User: An isoleucine on a strand of CopZ, a copper chaperone from Maribacter, meets all three binding loops of a nanobody. Residues are numbered sequentially along each chain, without antibody numbering.

The target is: MGIKLFISFFFLSALSFSDISAQESTSKIVMQTPNNITHATIAIDGMACQEGCANKIGANLKEAKGVLSADISFENKNGIIVFDPTVIGLEEIEHIITNTKFNNYVYTIKSIQINKE

The starting nanobody is: DVQLVESGGGLVNPGGSLRLSCAASGRTSDILAMGWFRQAPGKEREFVVAIDYLGKIYDAVSLEGRFTISRDNAKNTVYLQINSLRPEDTAVYYCASFLTVNYDRPFGQEDVDYWGQGTLVTVSS

Predicted starting complex, target first:
């Protein structure tokens, strides 16, 4: 019960009492487990090794707000990115991948697949 | 899952125009592209046009630009405008949605993740 908000007027305050609204966490839990978390597998061409190319791409992705995880694999030539699509979209994720700087390598995206959860 | 509902089919005179709609519902945030296929009697289902999540449009060269796709993101709906209708455009038109986009090859029916039920377009002779 977050009555601290009320305290604001007067309460006079009066009313707030106290009652109801669980609010508390349970209803928020339903809202806080957003159904919008997206799992994408992105095929990436142009990586030459795990430690330089793949790890640099992963580090740049993990720094972006809205990316919850980024597992970039040179061996599989792909990345598995988990993200909140209300915060960051695939267009920005693509740009982070293709604009990553490591030596003169050029990274391109071959395909994108949204995985069902 | 995703559900697709087409509407707008019907009988039309040659040279006329028709606009089809396809509304998506369900897990629409997973959709990377939506588009249209058609199947004329006795023929295989063929790609017509699609639009991806970046707004890029993919169209079949053989259709000569008579088919235009547009999208209303607020309604999760794509539209197919068919102009200068010919008797050979008679077909069942299927809405399709894709959870995968391949940048180095065209869309095929084998790439479709969800199909609509289809809507019949008949062009009279």
């Amino acid at each position: 019960m977050g009555i601290k908000l009320f305290i604001s007027f007067f309460f006079l305050s009066a009313l707030s009492f106290s009652d109801i609204s669980a609010q508390e966490s349970t209803s928020k839990i339903v809202m806080q487990t957003p159904n919008n978390i997206t799992h994408a597998t992105i095929a990436i061409d142009g990586m030459a090794c795990q430690e330089g190319c793949a790890n640099k791409i992963g580090a740049n992705l993990k720094e972006a707000k809205g990316v919850l995880s980024a597992d970039i694999s040179f061996e599989n030539k792909n990345g598995i990115i988990v993200f909140d699509p209300t915060v960051i979209g695939l267009e920005e994720i693509e740009h982070i991948i293709t604009n990553t700087k490591f030596n003169n390598y050029v990274y391109t995206i071959k395909s994108i697949q949204i995985n069902k959860e | 899952d995703v559900q697709l509902v087409e509407s707008g089919g019907g009988l039309v005179n040659p040279g006329g125009s028709l606009r089809l709609s396809c509304a998506a519902s369900g897990r629409t945030s997973d959709i990377l592209a939506m588009g249209w296929f058609r199947q004329a009697p006795g023929k295989e289902r063929e790609f017509v046009v699609a639009i991806d999540y970046l707004g890029k449009i993919y169209d079949a060269v053989s259709l000569e630009g008579r088919f235009t796709i547009s999208r209303d993101n607020a309604k999760n709906t794509v539209y197919l405008q068919i102009n200068s209708l010919r008797p050979e455009d008679t077909a069942v038109y299927y809405c399709a949605s894709f959870l995968t986009v391949n940048y180095d090859r065209p869309f095929g029916q084998e790439d479709v993740d969800y199909w609509g039920q289809g809507t019949l377009v008949t062009v009279s002779s």

How should I read the results of substitutions in this nanobody?

Advisor: All structures and effects come from computer prediction, and no experiment confirms them. Each round is compared with the working design, the best so far.

User: What happens with isoleucine in place of Leu99 and aspartate in place of Tyr103?

Advisor: Both sit in CDR3. Leu99 lies against target Lys116 and pairs backbones with Ile114. Tyr103 hydrogen-bonds to target Glu94, touches Ile109, Lys110 and Ile112, and pairs backbones with Lys110. The variant is predicted to bind worse. Ile99 preserves its contacts, while Asp103 reaches only Lys110, adding a salt bridge that probably cannot replace the ring's packing.

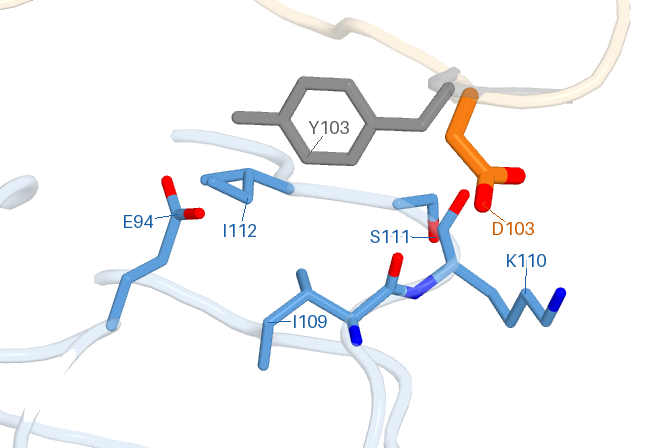
Aspartate in place of Tyr103 near target Glu94 and Ile109 to Ile112, with the old side chain gray, the new orange and the target blue. Only one of the repeated predictions is pictured each time, with dashes for its possible hydrogen bonds; only those that persist from model to model count as bonds in the text.

User: And glutamine in place of Tyr53, with phenylalanine in place of Leu99?

Advisor: Tyr53, in CDR2, covers target Leu90 and Ile112 and hydrogen-bonds to Glu94; Leu99 touches Lys116. Predicted affinity decreases. Gln53 finds no lasting partner, and Phe99 keeps its backbone bond but leaves Lys116. Either loss could matter.

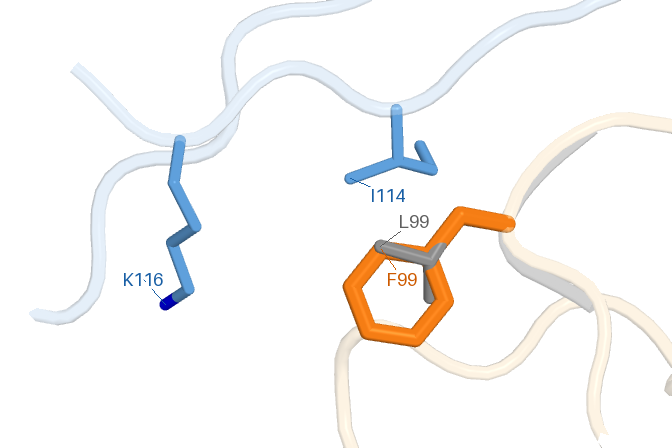
Phenylalanine in place of Leu99, beside target Ile114 and Lys116.

User: What about isoleucine in place of Val101 and lysine in place of Arg105?

Advisor: In CDR3, Val101 pairs backbones with target Ile112, while Arg105 has no stable contact. The modelled interaction gets stronger, and both substitutions enter the working design. Their contacts are unchanged, but the nanobody's Asn102 now meets target Ser111. The loop may settle better, though neither substitution can be credited alone.

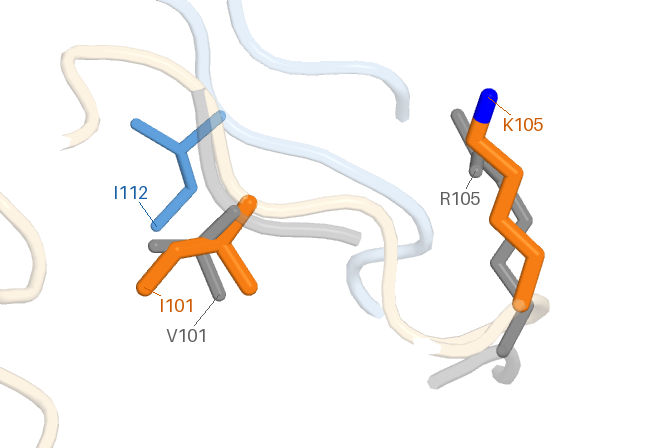
Isoleucine in place of Val101 and lysine in place of Arg105, with target Ile112.

User: Suppose we put arginine in place of Leu54 and valine in place of Ile101.

Advisor: Leu54, in CDR2, rests on target Glu91, and Ile101 bonds to Ile112's backbone. Predicted affinity is about level, so the working design stays. Arg54 merely grazes Glu91 and Glu94. Val101 retains the backbone bond, which needs no particular side chain.

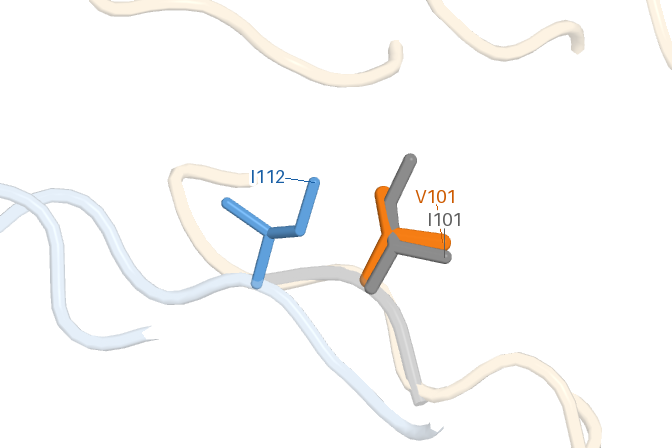
Valine in place of Ile101, beside target Ile112.

User: And leucine in place of Tyr53, again with valine in place of Ile101?

Advisor: Tyr53 now spans target Leu90, Glu91 and Ile112 while bonding to Glu94; Ile101 pairs with Ile112. This design is predicted to bind far more weakly. Leu53 reaches only Leu90, although the nanobody's Arg27 gains a hydrogen bond to target Asn36. Since Val101 is tolerated in the previous round, losing tyrosine's reach and hydroxyl is the likelier cause.

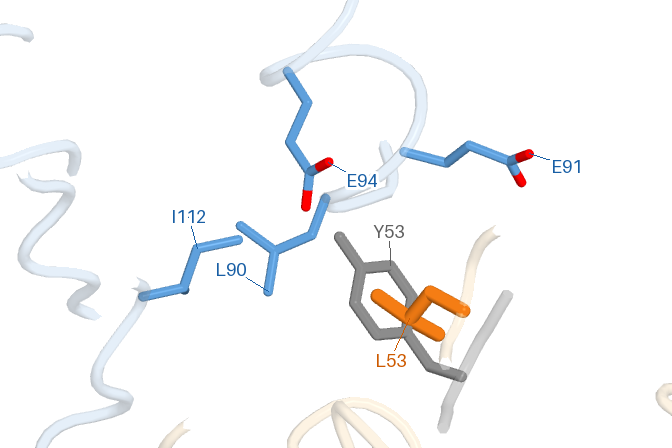
Leucine in place of Tyr53, among target Leu90, Glu91, Glu94 and Ile112.

User: How about arginine in place of Tyr53 and serine in place of Leu54?

Advisor: Both original residues touch the target's helix at Glu91, with Tyr53 also reaching Leu90, Glu94 and Ile112. The modelled interaction holds roughly steady, and neither substitution is kept. Arg53 lies against Leu90 and forms a salt bridge with Glu91, Ser54 loses contact, and the nanobody's Leu99 gains packing on target Ile114. Arginine's long, charged chain plausibly suits this partly oily, partly acidic surface.

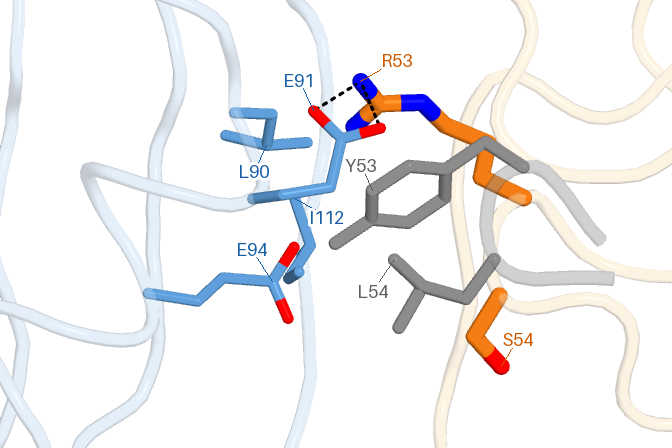
Arginine in place of Tyr53 and serine in place of Leu54, near target Leu90, Glu91, Glu94 and Ile112.

User: What comes of leucine in place of Ile101 and glutamate in place of Asp113?

Advisor: Ile101 pairs with target Ile112, and Asp113, in CDR3, forms a salt bridge with target Lys116. Predicted binding is much the same, leaving the working design unchanged. Both interactions survive, as fits such similar side chains, though the nanobody's Tyr53 stops touching target Ile112 and its Thr100 leaves target Gln113.

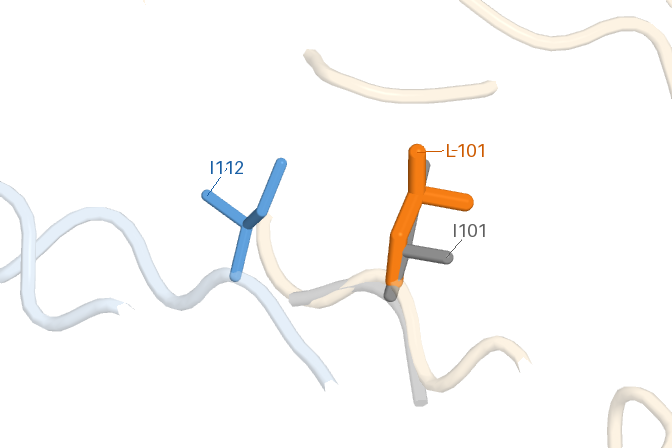
Leucine in place of Ile101, beside target Ile112.

User: And glutamine in place of Leu32, with valine in place of Tyr53?

Advisor: Leu32, in CDR1, nestles against target Ile112 and Ile114, while Tyr53 links Ile112 to the helix. Predicted affinity decreases sharply. No reliable bound arrangement emerges, so new contacts are unknown. One polar and one shortened side chain may leave the hydrophobic patch poorly covered.

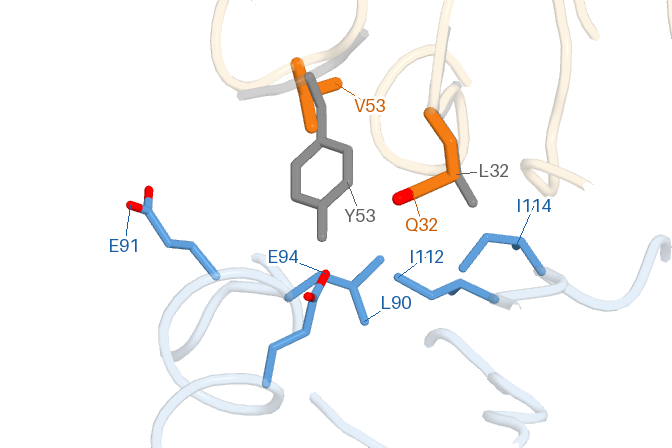
Glutamine in place of Leu32 and valine in place of Tyr53, overlaid on the earlier pose near target Leu90, Glu91, Glu94, Ile112 and Ile114.

User: What about tyrosine in place of Leu32 and isoleucine in place of Leu99?

Advisor: Both leucines meet target Ile114; Leu32 also touches Ile112, and Leu99 touches Lys116. The variant is predicted to bind much worse, and its placement is uncertain. Ile99 keeps its contacts in the first round, so suspicion falls on Tyr32, perhaps too bulky here.

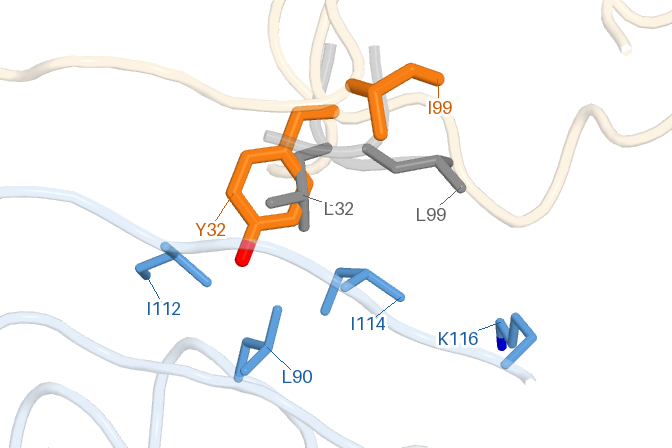
Tyrosine in place of Leu32 and isoleucine in place of Leu99, near target Leu90, Ile112, Ile114 and Lys116.

User: And phenylalanine in place of Leu32, with histidine in place of Tyr103?

Advisor: Leu32 covers target Ile112 and Ile114, and Tyr103 lies along Ile109 and Lys110. The modelled interaction gets far weaker, again without a trustworthy structure. His103 may contribute, but glutamine, tyrosine and phenylalanine at position 32 all accompany large drops, suggesting that leucine's shape and oiliness both count.

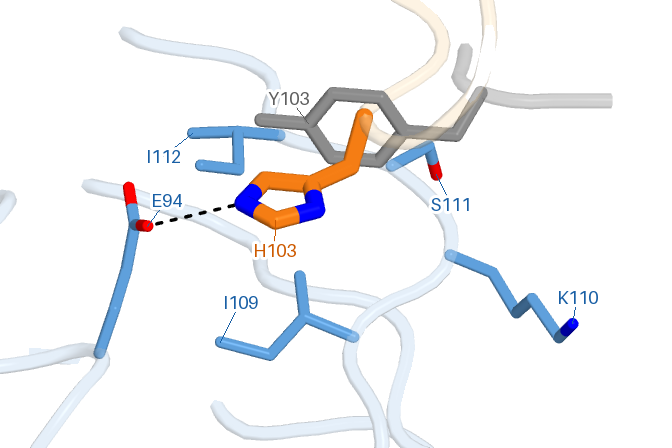
Histidine in place of Tyr103, near target Glu94 and Ile109 to Ile112.

User: What follows from tryptophan in place of Tyr53 and aspartate in place of Tyr114?

Advisor: Tyr53 packs against the target's helix and bonds to Glu94; the nanobody's Tyr114, in CDR3, only brushes target Lys116. This pair is predicted to bind more weakly. Trp53 touches Leu90, Glu91, Glu94 and Ile112 but makes no hydrogen bond, and Asp114 has no lasting contact. The missing bond may matter, though it is not isolated.

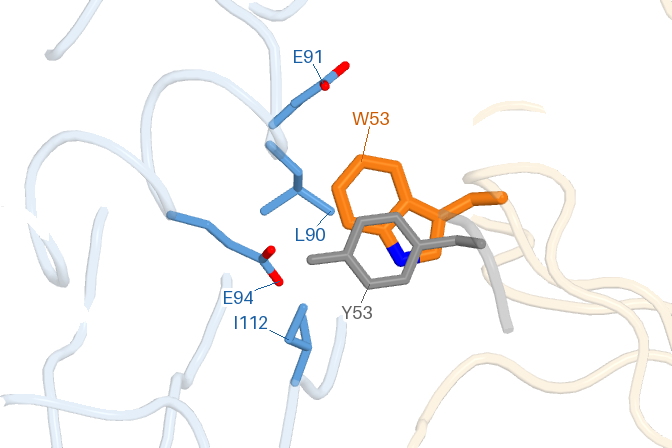
Tryptophan in place of Tyr53, among target Leu90, Glu91, Glu94 and Ile112.

User: And aspartate in place of Tyr103, with tryptophan in place of Asp104?

Advisor: Tyr103 rests on target Ile109 and Lys110, which CDR3's Asp104 just skims. Predicted affinity decreases steeply. Asp103 again forms a salt bridge with Lys110 but abandons Ile109, and Trp104 hardly reaches the lysine. The nanobody's Asn102 leaves target Ser111, while its Tyr53 gains packing on Glu94. Again, charge seems a poor exchange for the ring.

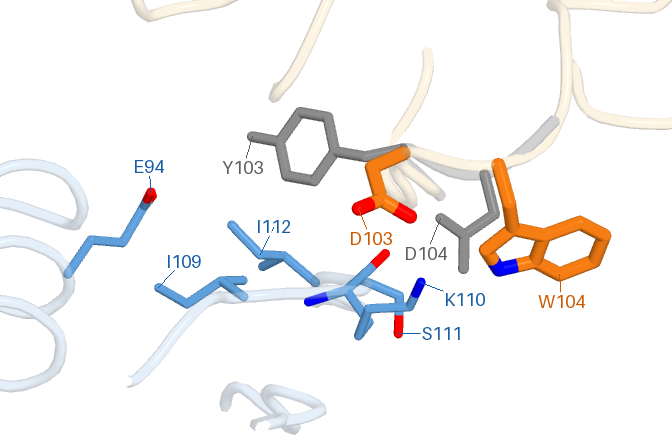
Aspartate in place of Tyr103 and tryptophan in place of Asp104, near target Glu94 and Ile109 to Ile112.

User: How about arginine in place of Leu54 and glutamine in place of Asp113?

Advisor: Leu54 touches target Glu91, and Asp113 pairs with the charge on target Lys116. The design is predicted to bind worse. Arg54 touches Glu91 and gains a salt bridge to Glu94, but the nanobody's new Gln113 scarcely reaches Lys116, and its Thr100 leaves the target's own Gln113. Since Arg54 is tolerated earlier, the lost negative charge is the likelier explanation.

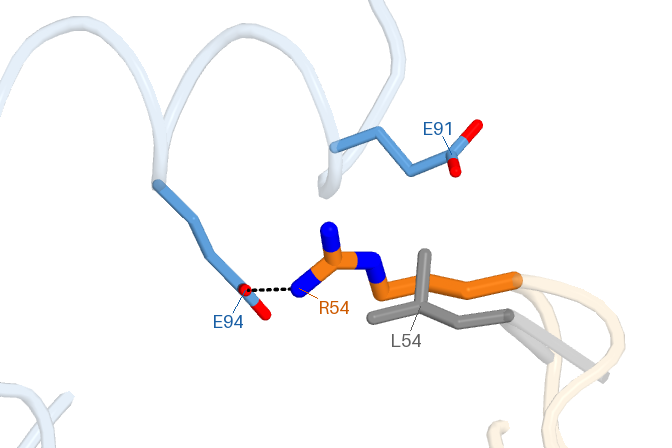
Arginine in place of Leu54, beside target Glu91 and Glu94.

User: What about phenylalanine in place of Ser29 and serine in place of Leu54?

Advisor: Ser29, in CDR1, makes only glancing contact with target Pro85, and Leu54 rests on Glu91. The variant is predicted to bind more tightly and becomes the working design. Phe29 lies against Pro85 and Thr86 in a target loop, while Ser54 only grazes Glu91. Aromatic rings stack well on proline, so Phe29 probably helps, although it is never tested alone.

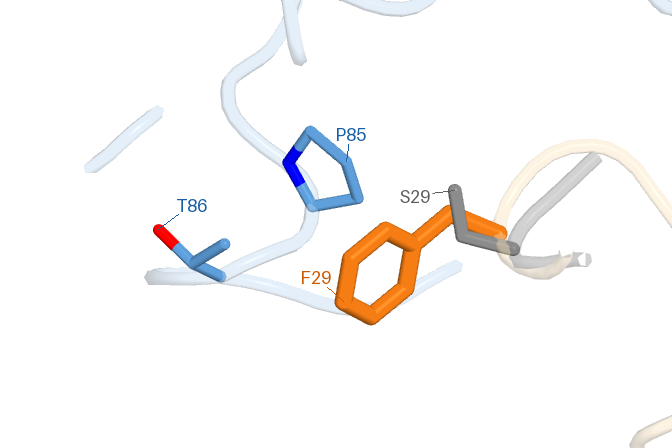
Phenylalanine in place of Ser29, beside target Pro85 and Thr86.

User: On this background, what about leucine in place of Tyr53 and valine in place of Ile101?

Advisor: Tyr53 still contacts target Leu90, Glu91, Glu94 and Ile112, and Ile101 pairs with Ile112. The modelled interaction gets much weaker. Leu53 again retains only Leu90, the likely cause. The nanobody's Tyr103 also loses packing on target Lys110, while its Asp30 gains a hydrogen bond to target Thr38.

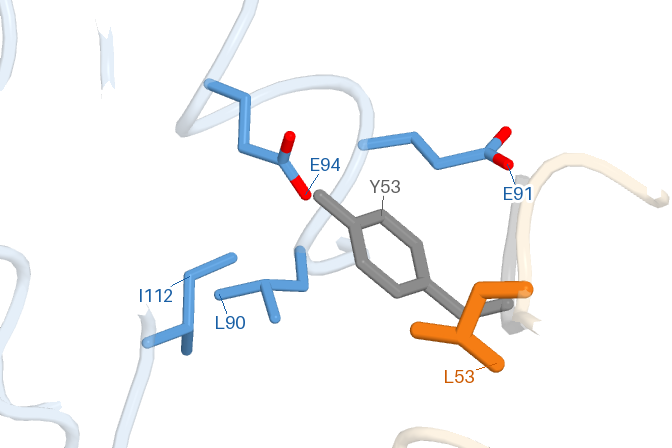
Leucine in place of Tyr53, among target Leu90, Glu91, Glu94 and Ile112.

User: Which design is best overall?

Advisor: The one carrying Phe29, Ser54, Ile101 and Lys105 is predicted to bind far better than the start, with a confidently modelled interface.

Its sequence is: DVQLVESGGGLVNPGGSLRLSCAASGRTFDILAMGWFRQAPGKEREFVVAIDYSGKIYDAVSLEGRFTISRDNAKNTVYLQINSLRPEDTAVYYCASFLTINYDKPFGQEDVDYWGQGTLVTVSS

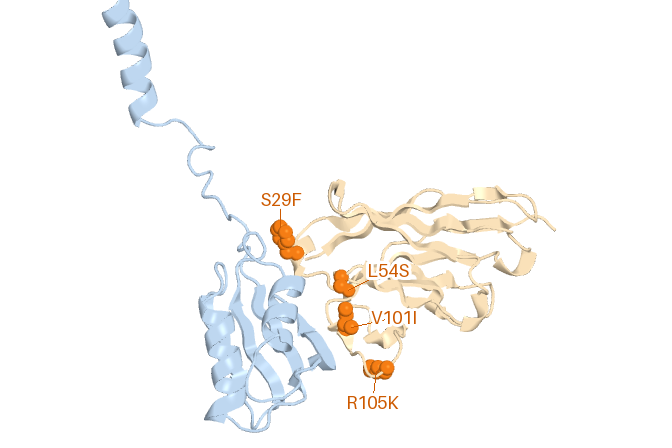
The final complex, with the target pale blue, the nanobody pale orange and side chains that differ from the start as orange spheres.

User: What does this target want from a binder?

Advisor: The predictions favor CDR3 pairing backbones with target Lys110, Ile112 and Ile114, with isoleucine, valine or leucine at nanobody position 101. They favor Leu32 against the target's Ile112 and Ile114, Tyr103 against its Ile109, an acid at position 113 facing its Lys116, and probably Phe29 on its Pro85. Position 53 suits tyrosine, or perhaps arginine, covering target Leu90 while bonding to a nearby glutamate; position 54 is more forgiving. Because substitutions come in pairs, these preferences are inferred, but they argue against aromatic or polar residues at 32, short side chains at 53, aspartate at 103 and removing the charge at 113.